# Tuning a minibinder against a SOUL heme-binding family protein

The surface this binder covers has a helix bearing both aromatic and basic side chains, a few short stretches of strand, and loops that expose backbone groups, phenylalanines and charges. It belongs to a SOUL heme-binding family protein from a flowering plant.

Target sequence: MGQMKKFGFVLLVLSASVVEQIEGKGYEKPLNCGHLECAPYTLIHSQPEFEIRSYSKATWVATTPISSPSYTYAVSIGFKILFAYIRGNNDAAVKMNMTAPVLVNIHPRTGHLQNSTYVVHFYMPQKFQRNPPLSAEAQPVELPQHKYAAVRRFGGFMDDSNISVQLSALKKSLKGTGRDKSSASNQHSGRALPYSAAGYNSPFEHENRVNEVMLWFD

The starting binder has 68 residues and meets the target with four strands and nearby loops.

Starting sequence: VDIDKIDIENLDDWQYSAGDVGIAEIDDYTIFASWYKDPETGEEFIKIIATDKAGNKSEKTIKVKKPQ

Folding the sequences together gives this model.
């Protein structure tokens, strides 16, 4: 196996690695999780279009609901609140490290011209899980509220348009698997179901960006 | 705040931010950065707001060079 042929046989090596990964290894760990503490989960099922995860019950810190016409505006507001919280704007004046992902629970608007409702979350570092400090603007909450998540990964930056595209793709991929969360969760059909978006990268990390959309189910 | 004297794009702080938004605290400034897209042109930007301890603000907009 010549060194120059290794990129041709890197197809074989990539194929061997890809075969190993596709068969059960899941999405690669986000690069930022090498230095940021990331919310832990158990991988239940993996394929390229989506994963099924069971997130460990843990404390997160959440904003109050944010009414906004856009994801981008809502996450900007929520991030400022939660960043102030981890930098000492809490009843213990303690500083905490940033974690990943920034998790946004989204309750879609149900009419024309109405805002959606967003709740932005930071994962509480393990060190603060048992006794999270309190704040008027940021509330410790236990997540997840559901046993499982169907998760679809995508790159780039997030806005309403690309989140909608990826959510639709996720729903389509789940159709016929028995894991269609919109059908199971939306037994009252006609309501837009809540979902989540998760971001792992700062605005200046332009390469290898990791974003995820999530549908929750039991 | 003289935002042009700060090498904002290369702050180490960005590797400790997530969610398309970032805040960096350096010396006497707080730097807020957020992504947005012009709905008409589709061009992508990062808006940067630097605030000093007295509350004075400076703004800068940087065009994203690589589409995602």
């Amino acid at each position: 196996m010549g060194q120059m042929k290794k990129f041709g046989f890197v197809l074989l090596v990539l194929s061997a690695s890809v075969v190993e990964q596709i068969e059960g290894k899941g999405y690669e760990k986000p690069l930022n999780c090498g230095h940021l503490e990331c919310a832990p989960y158990t991988l239940i099922h993996s394929q390229p279009e989506f994963e099924i995860r069971s997130y460990s019950k843990a404390t997160w810190v959440a904003t109050t609901p944010i009414s906004s016409p856009s994801y981008t505006y809502a996450v900007s507001i929520g991030f400022k609140i939660l960043f102030a919280y981890i930098r000492g704007n809490n009843d213990a004046a303690v500083k905490m490290n940033m974690t990943a992902p920034v998790l946004v629970n989204i309750h879609p608007r149900t009419g024309h011209l109405q805002n959606s409702t967003y709740v932005v979350h930071f994962y509480m570092p393990q060190k603060f899980q048992r006794n999270p400090p309190l704040s008027a603007e940021a509330q410790p909450v236990e997540l997840p509220q559901h046993k499982y998540a169907a998760v679809r990964r995508f790159g780039g930056f997030m806005d309403d348009s690309n989140i909608s595209v990826q959510l639709s793709a996720l729903k389509k991929s789940l159709k016929g698997t028995g894991r269609d969360k919109s059908s199971a969760s939306n037994q009252h059909s006609g309501r837009a179901l809540p979902y989540s978006a998760a971001g792992y990268n700062s605005p200046f990390e332009h390469e290898n960006r990791v974003n995820e959309v999530m549908l929750w189910f039991d | 705040v003289d935002i042009d004297k700060i090498d904002i794009e290369n702050l180490d702080d960005w590797q400790y931010s997530a969610g398309d938004v970032g805040i960096a605290e350096i010396d006497d400034y707080t730097i807020f950065a957020s992504w947005y897209k012009d709905p008409e042109t589709g061009e992508e930007f990062i808006k940067i707001i630097a605030t000093d301890k007295a509350g004075n603000k400076s703004e800068k907009t940087i065009k994203v060079k690589k589409p995602q």

All structures and outcomes here are computed, so each effect on binding is a plausible estimate and not a measurement. Each mutant is built on the best design so far, called the baseline, and compared with it.

## Asp20Thr, Gly22Val and Lys37Tyr

What happens when Asp20Thr, Gly22Val and Lys37Tyr replace two charges and a glycine? The mutant ranks far worse, with no reliable binding arrangement. In the baseline, loop residue Asp20 forms a salt bridge with target Arg209, lies against Phe157 and hydrogen-bonds to the backbones of Met158 and Asn201. Binder Lys37 pairs with target Asp159. Losing both charge pairs may be costly, as may crowding at position 22 in the second strand.

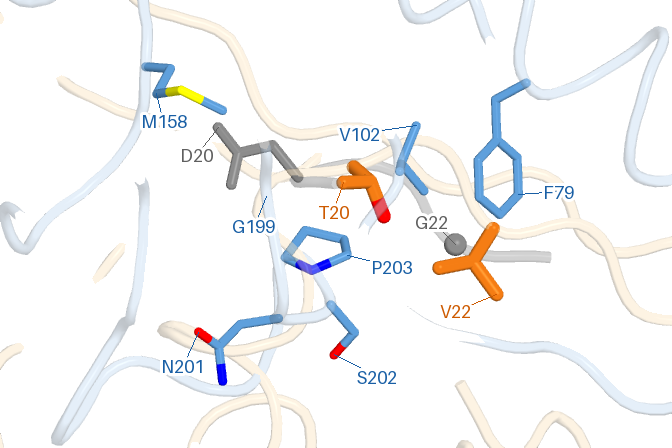
Asp20Thr and Gly22Val are overlaid on the baseline pose near target Met158, Asn201 and Pro203, with old side chains gray, new ones orange and target residues blue. The close-ups each come from a single predicted structure, whose polar contacts are dashed; the text follows the consensus of the predictions, so the two can differ.

## Gln15Pro, Gly19Asn and Gly22Ala

How does the binder respond to Gln15Pro, Gly19Asn and Gly22Ala? It is predicted to bind better, and all three substitutions enter the baseline. Gly19 offered only a backbone hydrogen bond to target Asn201. Asn19 keeps it, fits against target Val75, Val102 and Gly199, and hydrogen-bonds to Tyr71 and the Val102 backbone. Ala22 rests on target Pro203, which glycine only grazed. Pro15 gives up the contact with target His35, while binder Tyr16 gains one with Arg87. The credit cannot be divided among the three.

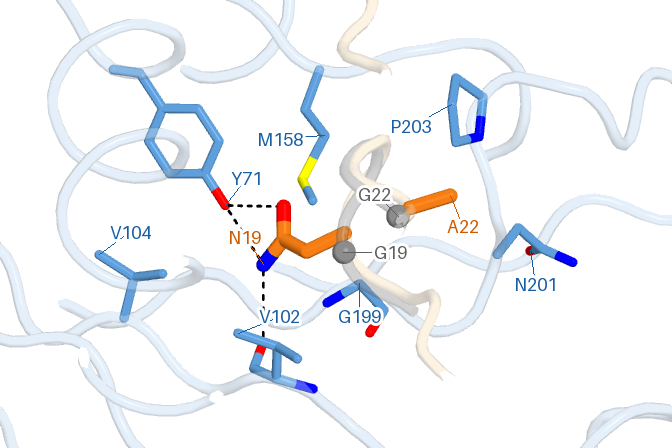
Gly19Asn and Gly22Ala are shown with target Tyr71, Val102, Asn201 and Pro203.

## Val21Ala and Ser34Tyr

Does it matter if Val21Ala shrinks one strand residue while Ser34Tyr enlarges another? The ranking hardly moves, so the baseline stays. Ala21 still reaches target Phe79, and Tyr34 leans on target Ser76, which serine only brushed. Either both changes are tolerated or they offset each other.

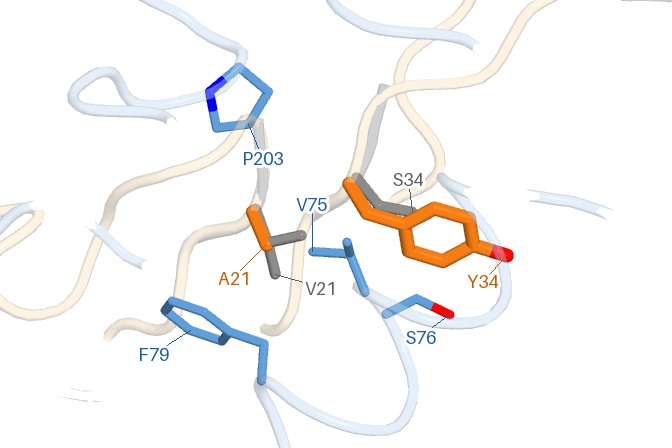
Val21Ala and Ser34Tyr are shown beside target Val75, Ser76 and Phe79.

## Asn19Val and Ala22Phe

What comes of the more hydrophobic pair Asn19Val and Ala22Phe? Predicted binding is much weaker. Val19 still touches target Val75 and Val102 but makes none of asparagine's hydrogen bonds. Phe22 reaches target Phe204 as well as Pro203, yet the binder shifts, and its Tyr16 leaves target Phe83 and Ile86. The ring may need more room than the original pose allows.

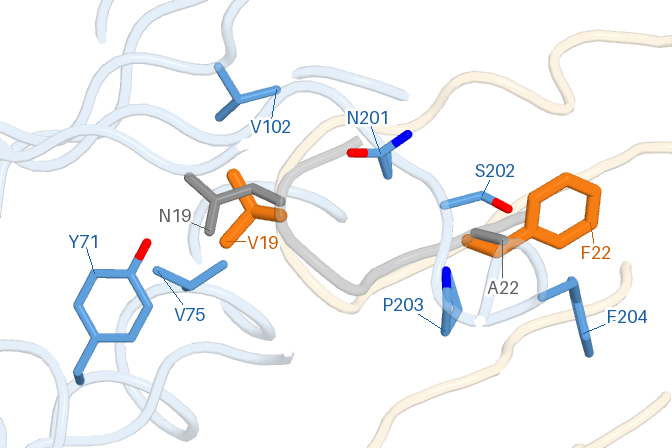
Asn19Val and Ala22Phe are shown with target Tyr71, Val102, Pro203 and Phe204.

## Asp20Leu, Val21Asp and Glu25Tyr

How does the design fare with its acids rearranged by Asp20Leu, Val21Asp and Glu25Tyr? It ranks far worse, and no dependable complex emerges. Leucine and tyrosine cannot replace the salt bridges from Asp20 to target Arg209 and from Glu25 to target Arg87. Asp21 also puts a charge where valine met target Phe79, probably a poor match.

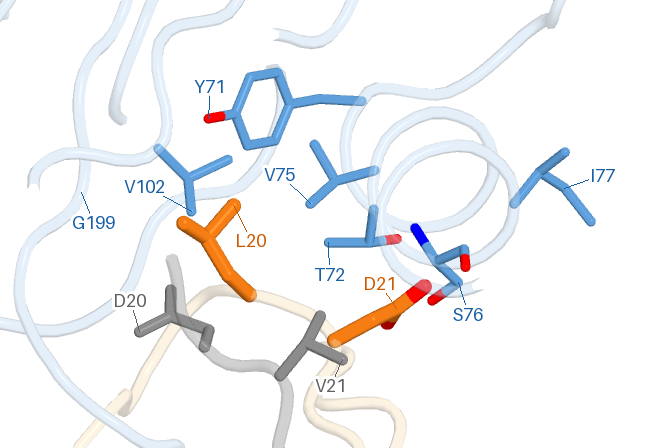
Asp20Leu and Val21Asp are overlaid on the baseline pose near target Tyr71, Val75 and Ser76.

## Asp20Ser and Ala22Leu

What about a smaller polar residue and a larger nonpolar one, Asp20Ser and Ala22Leu? This mutant is predicted to bind far worse, with its placement uncertain. Serine lacks the charge to pair with target Arg209, and leucine may overfill the space beside target Pro203. Either could be responsible.

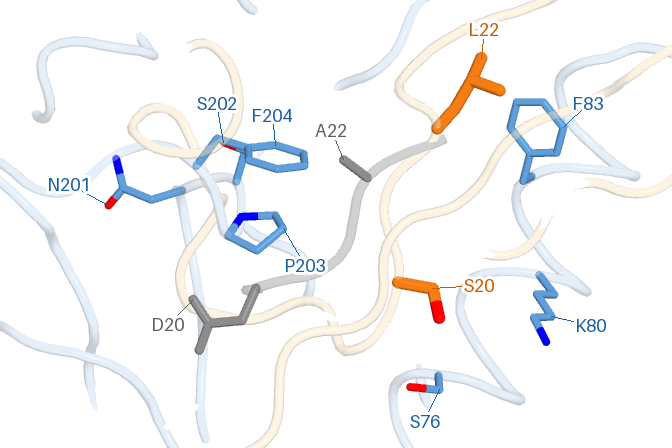
Asp20Ser and Ala22Leu are overlaid on the baseline pose near target Asn201, Pro203 and Phe204.

## Tyr16Phe and Asp20Glu

How do two conservative substitutions, Tyr16Phe and Asp20Glu, compare with the baseline? They rank far worse. Tyr16, in the first strand, lay against target Phe83, Ile86 and Arg87 and hydrogen-bonded to that arginine, whereas Phe16 merely skims Met98. Glu20 keeps the salt bridge to target Arg209 but loses the backbone bond to Asn201. The tyrosine hydroxyl, the shorter reach of aspartate, or both seem to matter.

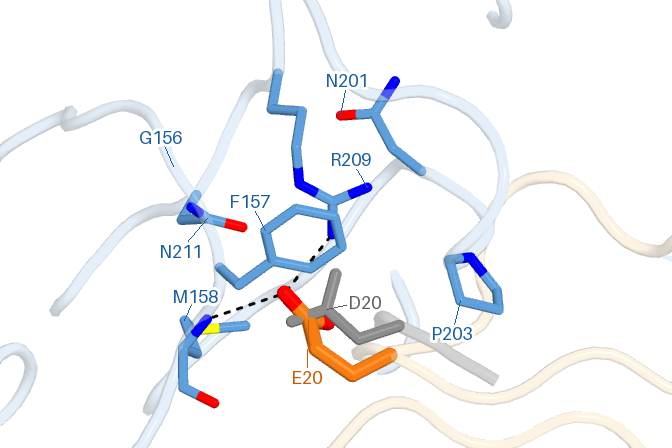
Asp20Glu is shown with target Phe157, Met158, Asn201 and Arg209.

## Tyr16Leu, Ser17Trp and Ala18Phe

What follows when Tyr16Leu, Ser17Trp and Ala18Phe remodel the first strand? The ranking drops sharply, and the binder finds no convincing position. Ser17 sat close to target Ser202, and Ala18 to target Val102 and Tyr200. Large rings may hold this strand away from the surface, while leucine cannot supply Tyr16's hydrogen bond.

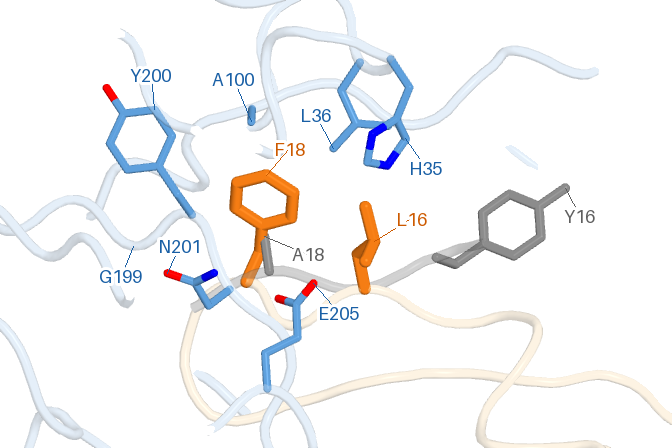
Ala18Phe and Tyr16Leu are overlaid on the baseline pose near target His35, Leu36 and Tyr200.

## Asn19Gly, Asp20Asn and Trp35Tyr

What is the effect of combining Asn19Gly, Asp20Asn and Trp35Tyr? The mutant is predicted to bind more weakly. Gly19 retains only the backbone bond to target Asn201. Asn20 keeps its bonds to the target backbone, but the salt bridge with Arg209 becomes a neutral hydrogen bond. In the third strand, Trp35 covered target Thr72, Phe157, Met158 and Asp159, whereas tyrosine reaches just Phe157. New contacts elsewhere with target His206 apparently do not compensate.

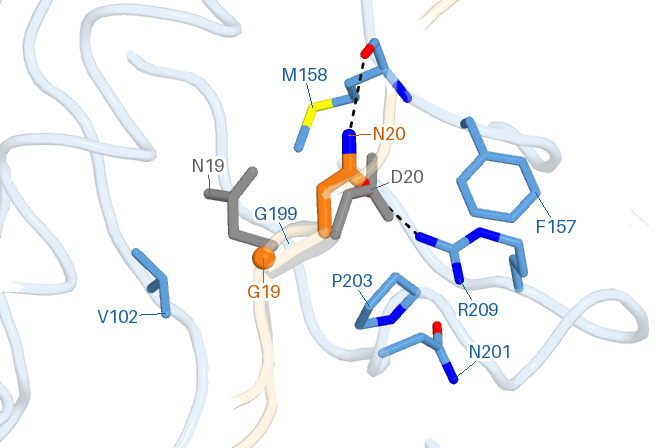
Asn19Gly and Asp20Asn are shown with target Val102, Met158, Asn201 and Arg209.

## Val21Tyr, Glu25Tyr and Lys37His

Where do the added rings of Val21Tyr, Glu25Tyr and Lys37His leave the design? It ranks much worse. Tyr21 spreads over target Val75, Ser76 and Phe79 and hydrogen-bonds to the Thr72 backbone. However, the salt bridges to target Arg87 and Asp159 vanish, and binder Asn19 loses its bond to the Val102 backbone. These losses seem to outweigh the extra packing.

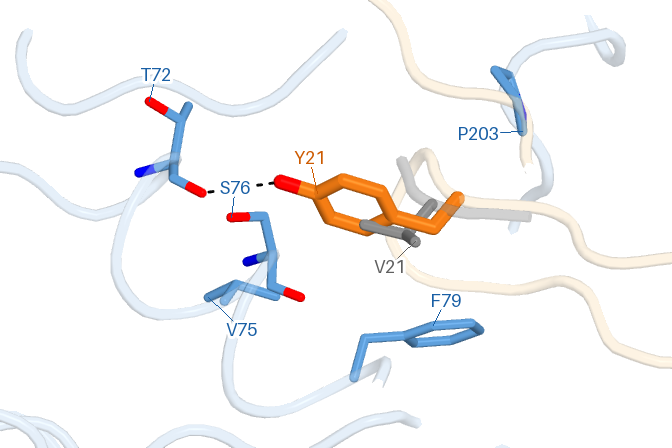
Val21Tyr is shown against target Thr72, Val75, Ser76 and Phe79.

## Ser17Arg, Glu25Asp and Phe32Tyr

How does predicted binding respond to Ser17Arg, Glu25Asp and Phe32Tyr? It becomes far weaker. Arg17 gains a salt bridge to target Glu205 and a hydrogen bond to His35. Asp25 still pairs with target Arg87 but no longer lies along Phe83. Tyr32 keeps target Lys80 and loses Ser76. Thinner packing on the helix may contribute, though the contacts do not readily explain so large a drop.

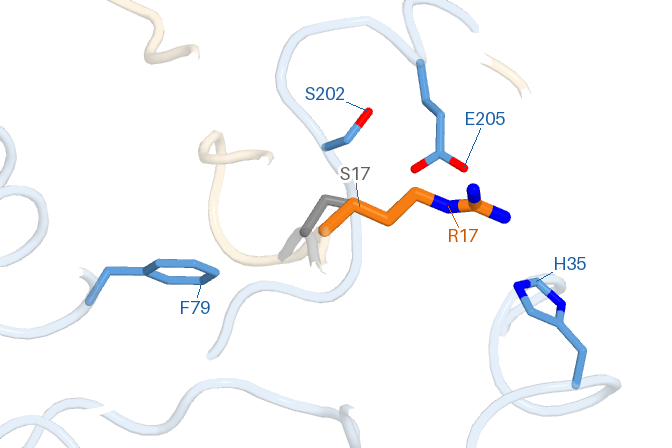
Ser17Arg is shown with target His35, Ser202 and Glu205.

## Ser34Glu

What does Ser34Glu do on its own in the third strand? It leaves the ranking about level, and the baseline is kept. Glutamate hydrogen-bonds to target Ser76, which serine scarcely reached. The new bond may only repay the cost of taking a charged group partly out of water.

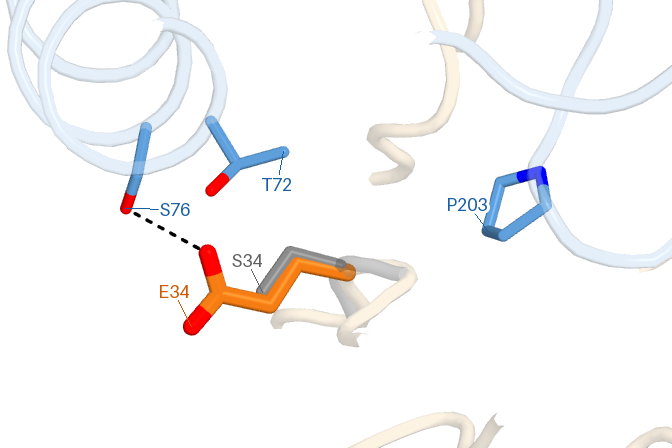
Ser34Glu is shown with target Thr72, Ser76 and Pro203.

## Ile23Ala

What happens when Ile23Ala trims a side chain in the second strand? The mutant is predicted to bind more tightly and becomes the baseline. Isoleucine touched target Phe79 and Phe83, and alanine keeps only Phe83. But binder Phe32 now leaves target Ser76 for both aromatic rings, and binder Val21 regains contact with target Val75. Removing bulk appears to let the neighbours settle more closely onto the helix.

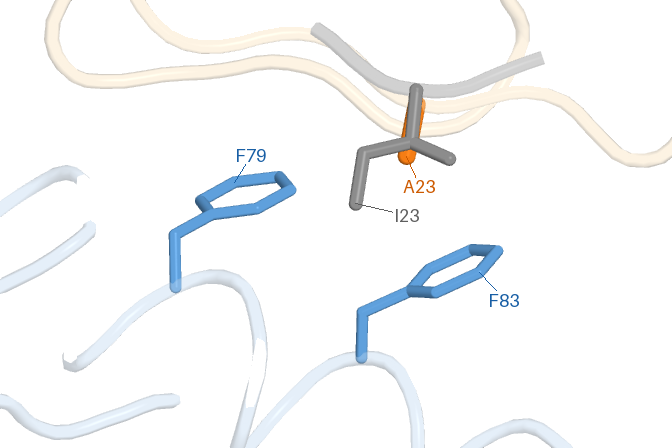
Ile23Ala is shown beside target Phe79 and Phe83.

## Asn19Gly, Ser34Tyr and Trp35Tyr

How does this baseline take Asn19Gly, Ser34Tyr and Trp35Tyr together? Predicted binding is essentially unchanged, and the substitutions are not kept. Gly19 loses the side-chain contacts but preserves backbone bonds to target Gly199 and Asn201. Tyr34 meets target Ser76, and Tyr35 holds Thr72 and Phe157 while losing Asp159. Asn19 and Trp35 thus look replaceable here. That casts suspicion on Asp20Asn in the earlier mutant sharing Asn19Gly and Trp35Tyr, although the backgrounds differ.

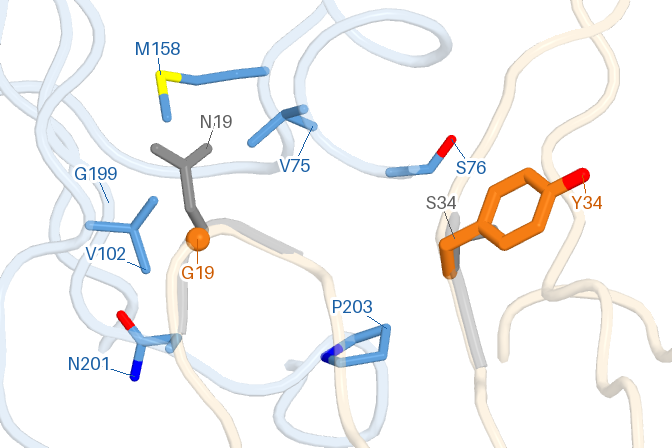
Asn19Gly and Ser34Tyr are shown with target Ser76, Val102, Gly199 and Asn201.

## Ile8Leu

Does Ile8Leu, a swap of isomers in a loop, make a difference? The mutant ranks about the same, so the baseline stands. Neither side chain makes a lasting contact with the target in this comparison.

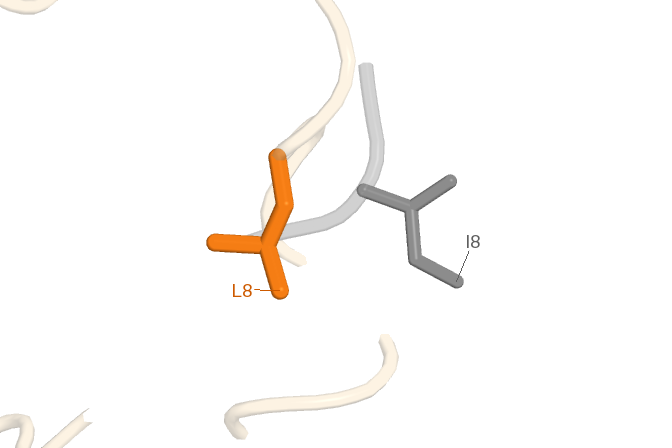
Ile8Leu is shown with no target residue near enough to draw.

## Ala18Tyr and Glu25Gln

What results from Ala18Tyr and Glu25Gln? The design is predicted to bind much more weakly. Tyr18 trades target Val102 for Asn32, Leu36, Met98 and Asn201 while keeping Tyr200, but neighbouring binder Asn19 loses its backbone bond to target Gly199. Gln25 reduces the salt bridge with target Arg87 to a hydrogen bond and leaves Phe83. A displaced strand, the missing charge, or both could explain the result.

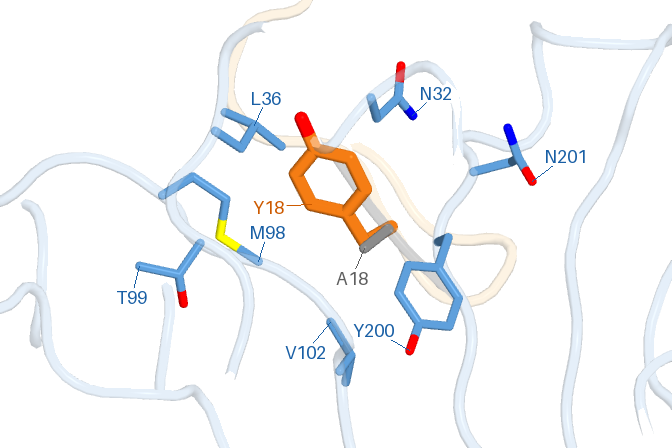
Ala18Tyr is shown among target Asn32, Leu36, Met98 and Tyr200.

## Ile8Leu and Asp13Asn

What if Ile8Leu is paired with another loop substitution, Asp13Asn? This mutant ranks better, and both are kept. Leu8 now rests on target Phe204, and binder Leu11 gains contact with target Glu205. Position 13 has no steady target contact before or after. Since Ile8Leu alone was neutral, Asp13Asn seems to make the difference, by itself or with Leu8. Removing its charge may reshape the loop or ease repulsion from target Glu205.

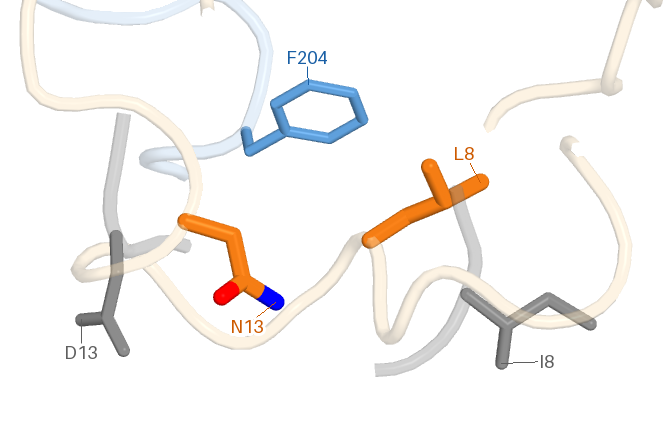
Ile8Leu and Asp13Asn are shown with target Phe204, with the old binder overlaid on the new pose.

## The resulting design

That mutant is the best overall. It carries Ile8Leu, Asp13Asn, Gln15Pro, Gly19Asn, Gly22Ala and Ile23Ala, ranks far better than the start, and has a confidently predicted interface.

Final sequence: VDIDKIDLENLDNWPYSANDVAAAEIDDYTIFASWYKDPETGEEFIKIIATDKAGNKSEKTIKVKKPQ

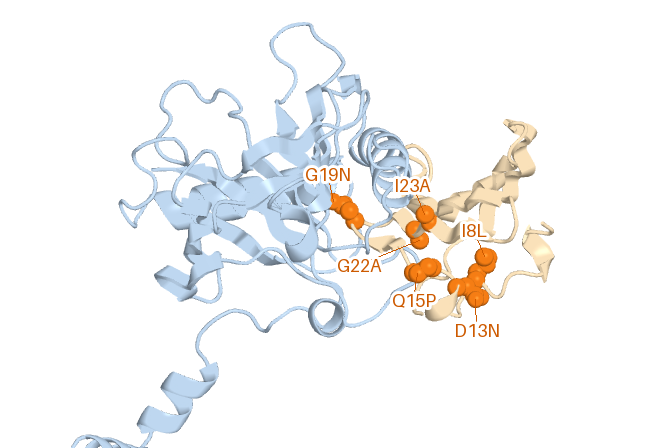
The final complex has the target in pale blue and the binder in pale orange, with side chains that differ from the start as orange spheres.

## What this target wants

The predictions favor a binder whose backbone pairs with target Gly199 and Asn201 through positions 19 and 20. Aspartate at 20 also meets target Met158 and Arg209, and every mutant replacing it ranks worse, though always with other substitutions present. Asparagine at 19 adds hydrogen bonds, but glycine can serve in some settings.

Along the target helix, the favored binder residues are Tyr16 and Glu25 at Arg87, and Phe32 over Phe79 and Phe83. Alanine at 23 seems to leave room for that packing, and small residues at 17, 18 and 22 appear to suit the close approach to target Tyr200 through Pro203. Binder Leu8, Leu11, Trp14 and Ile46 give target Phe204 a hydrophobic surround, with neutral Asn13 preferred in that loop. An aromatic at 35 covers target Phe157, Lys37 pairs with target Asp159, and position 34 looks permissive.

The predictions argue against removing the salt bridges or adding bulk at 17, 18 and 22, even when a larger side chain makes new contacts of its own.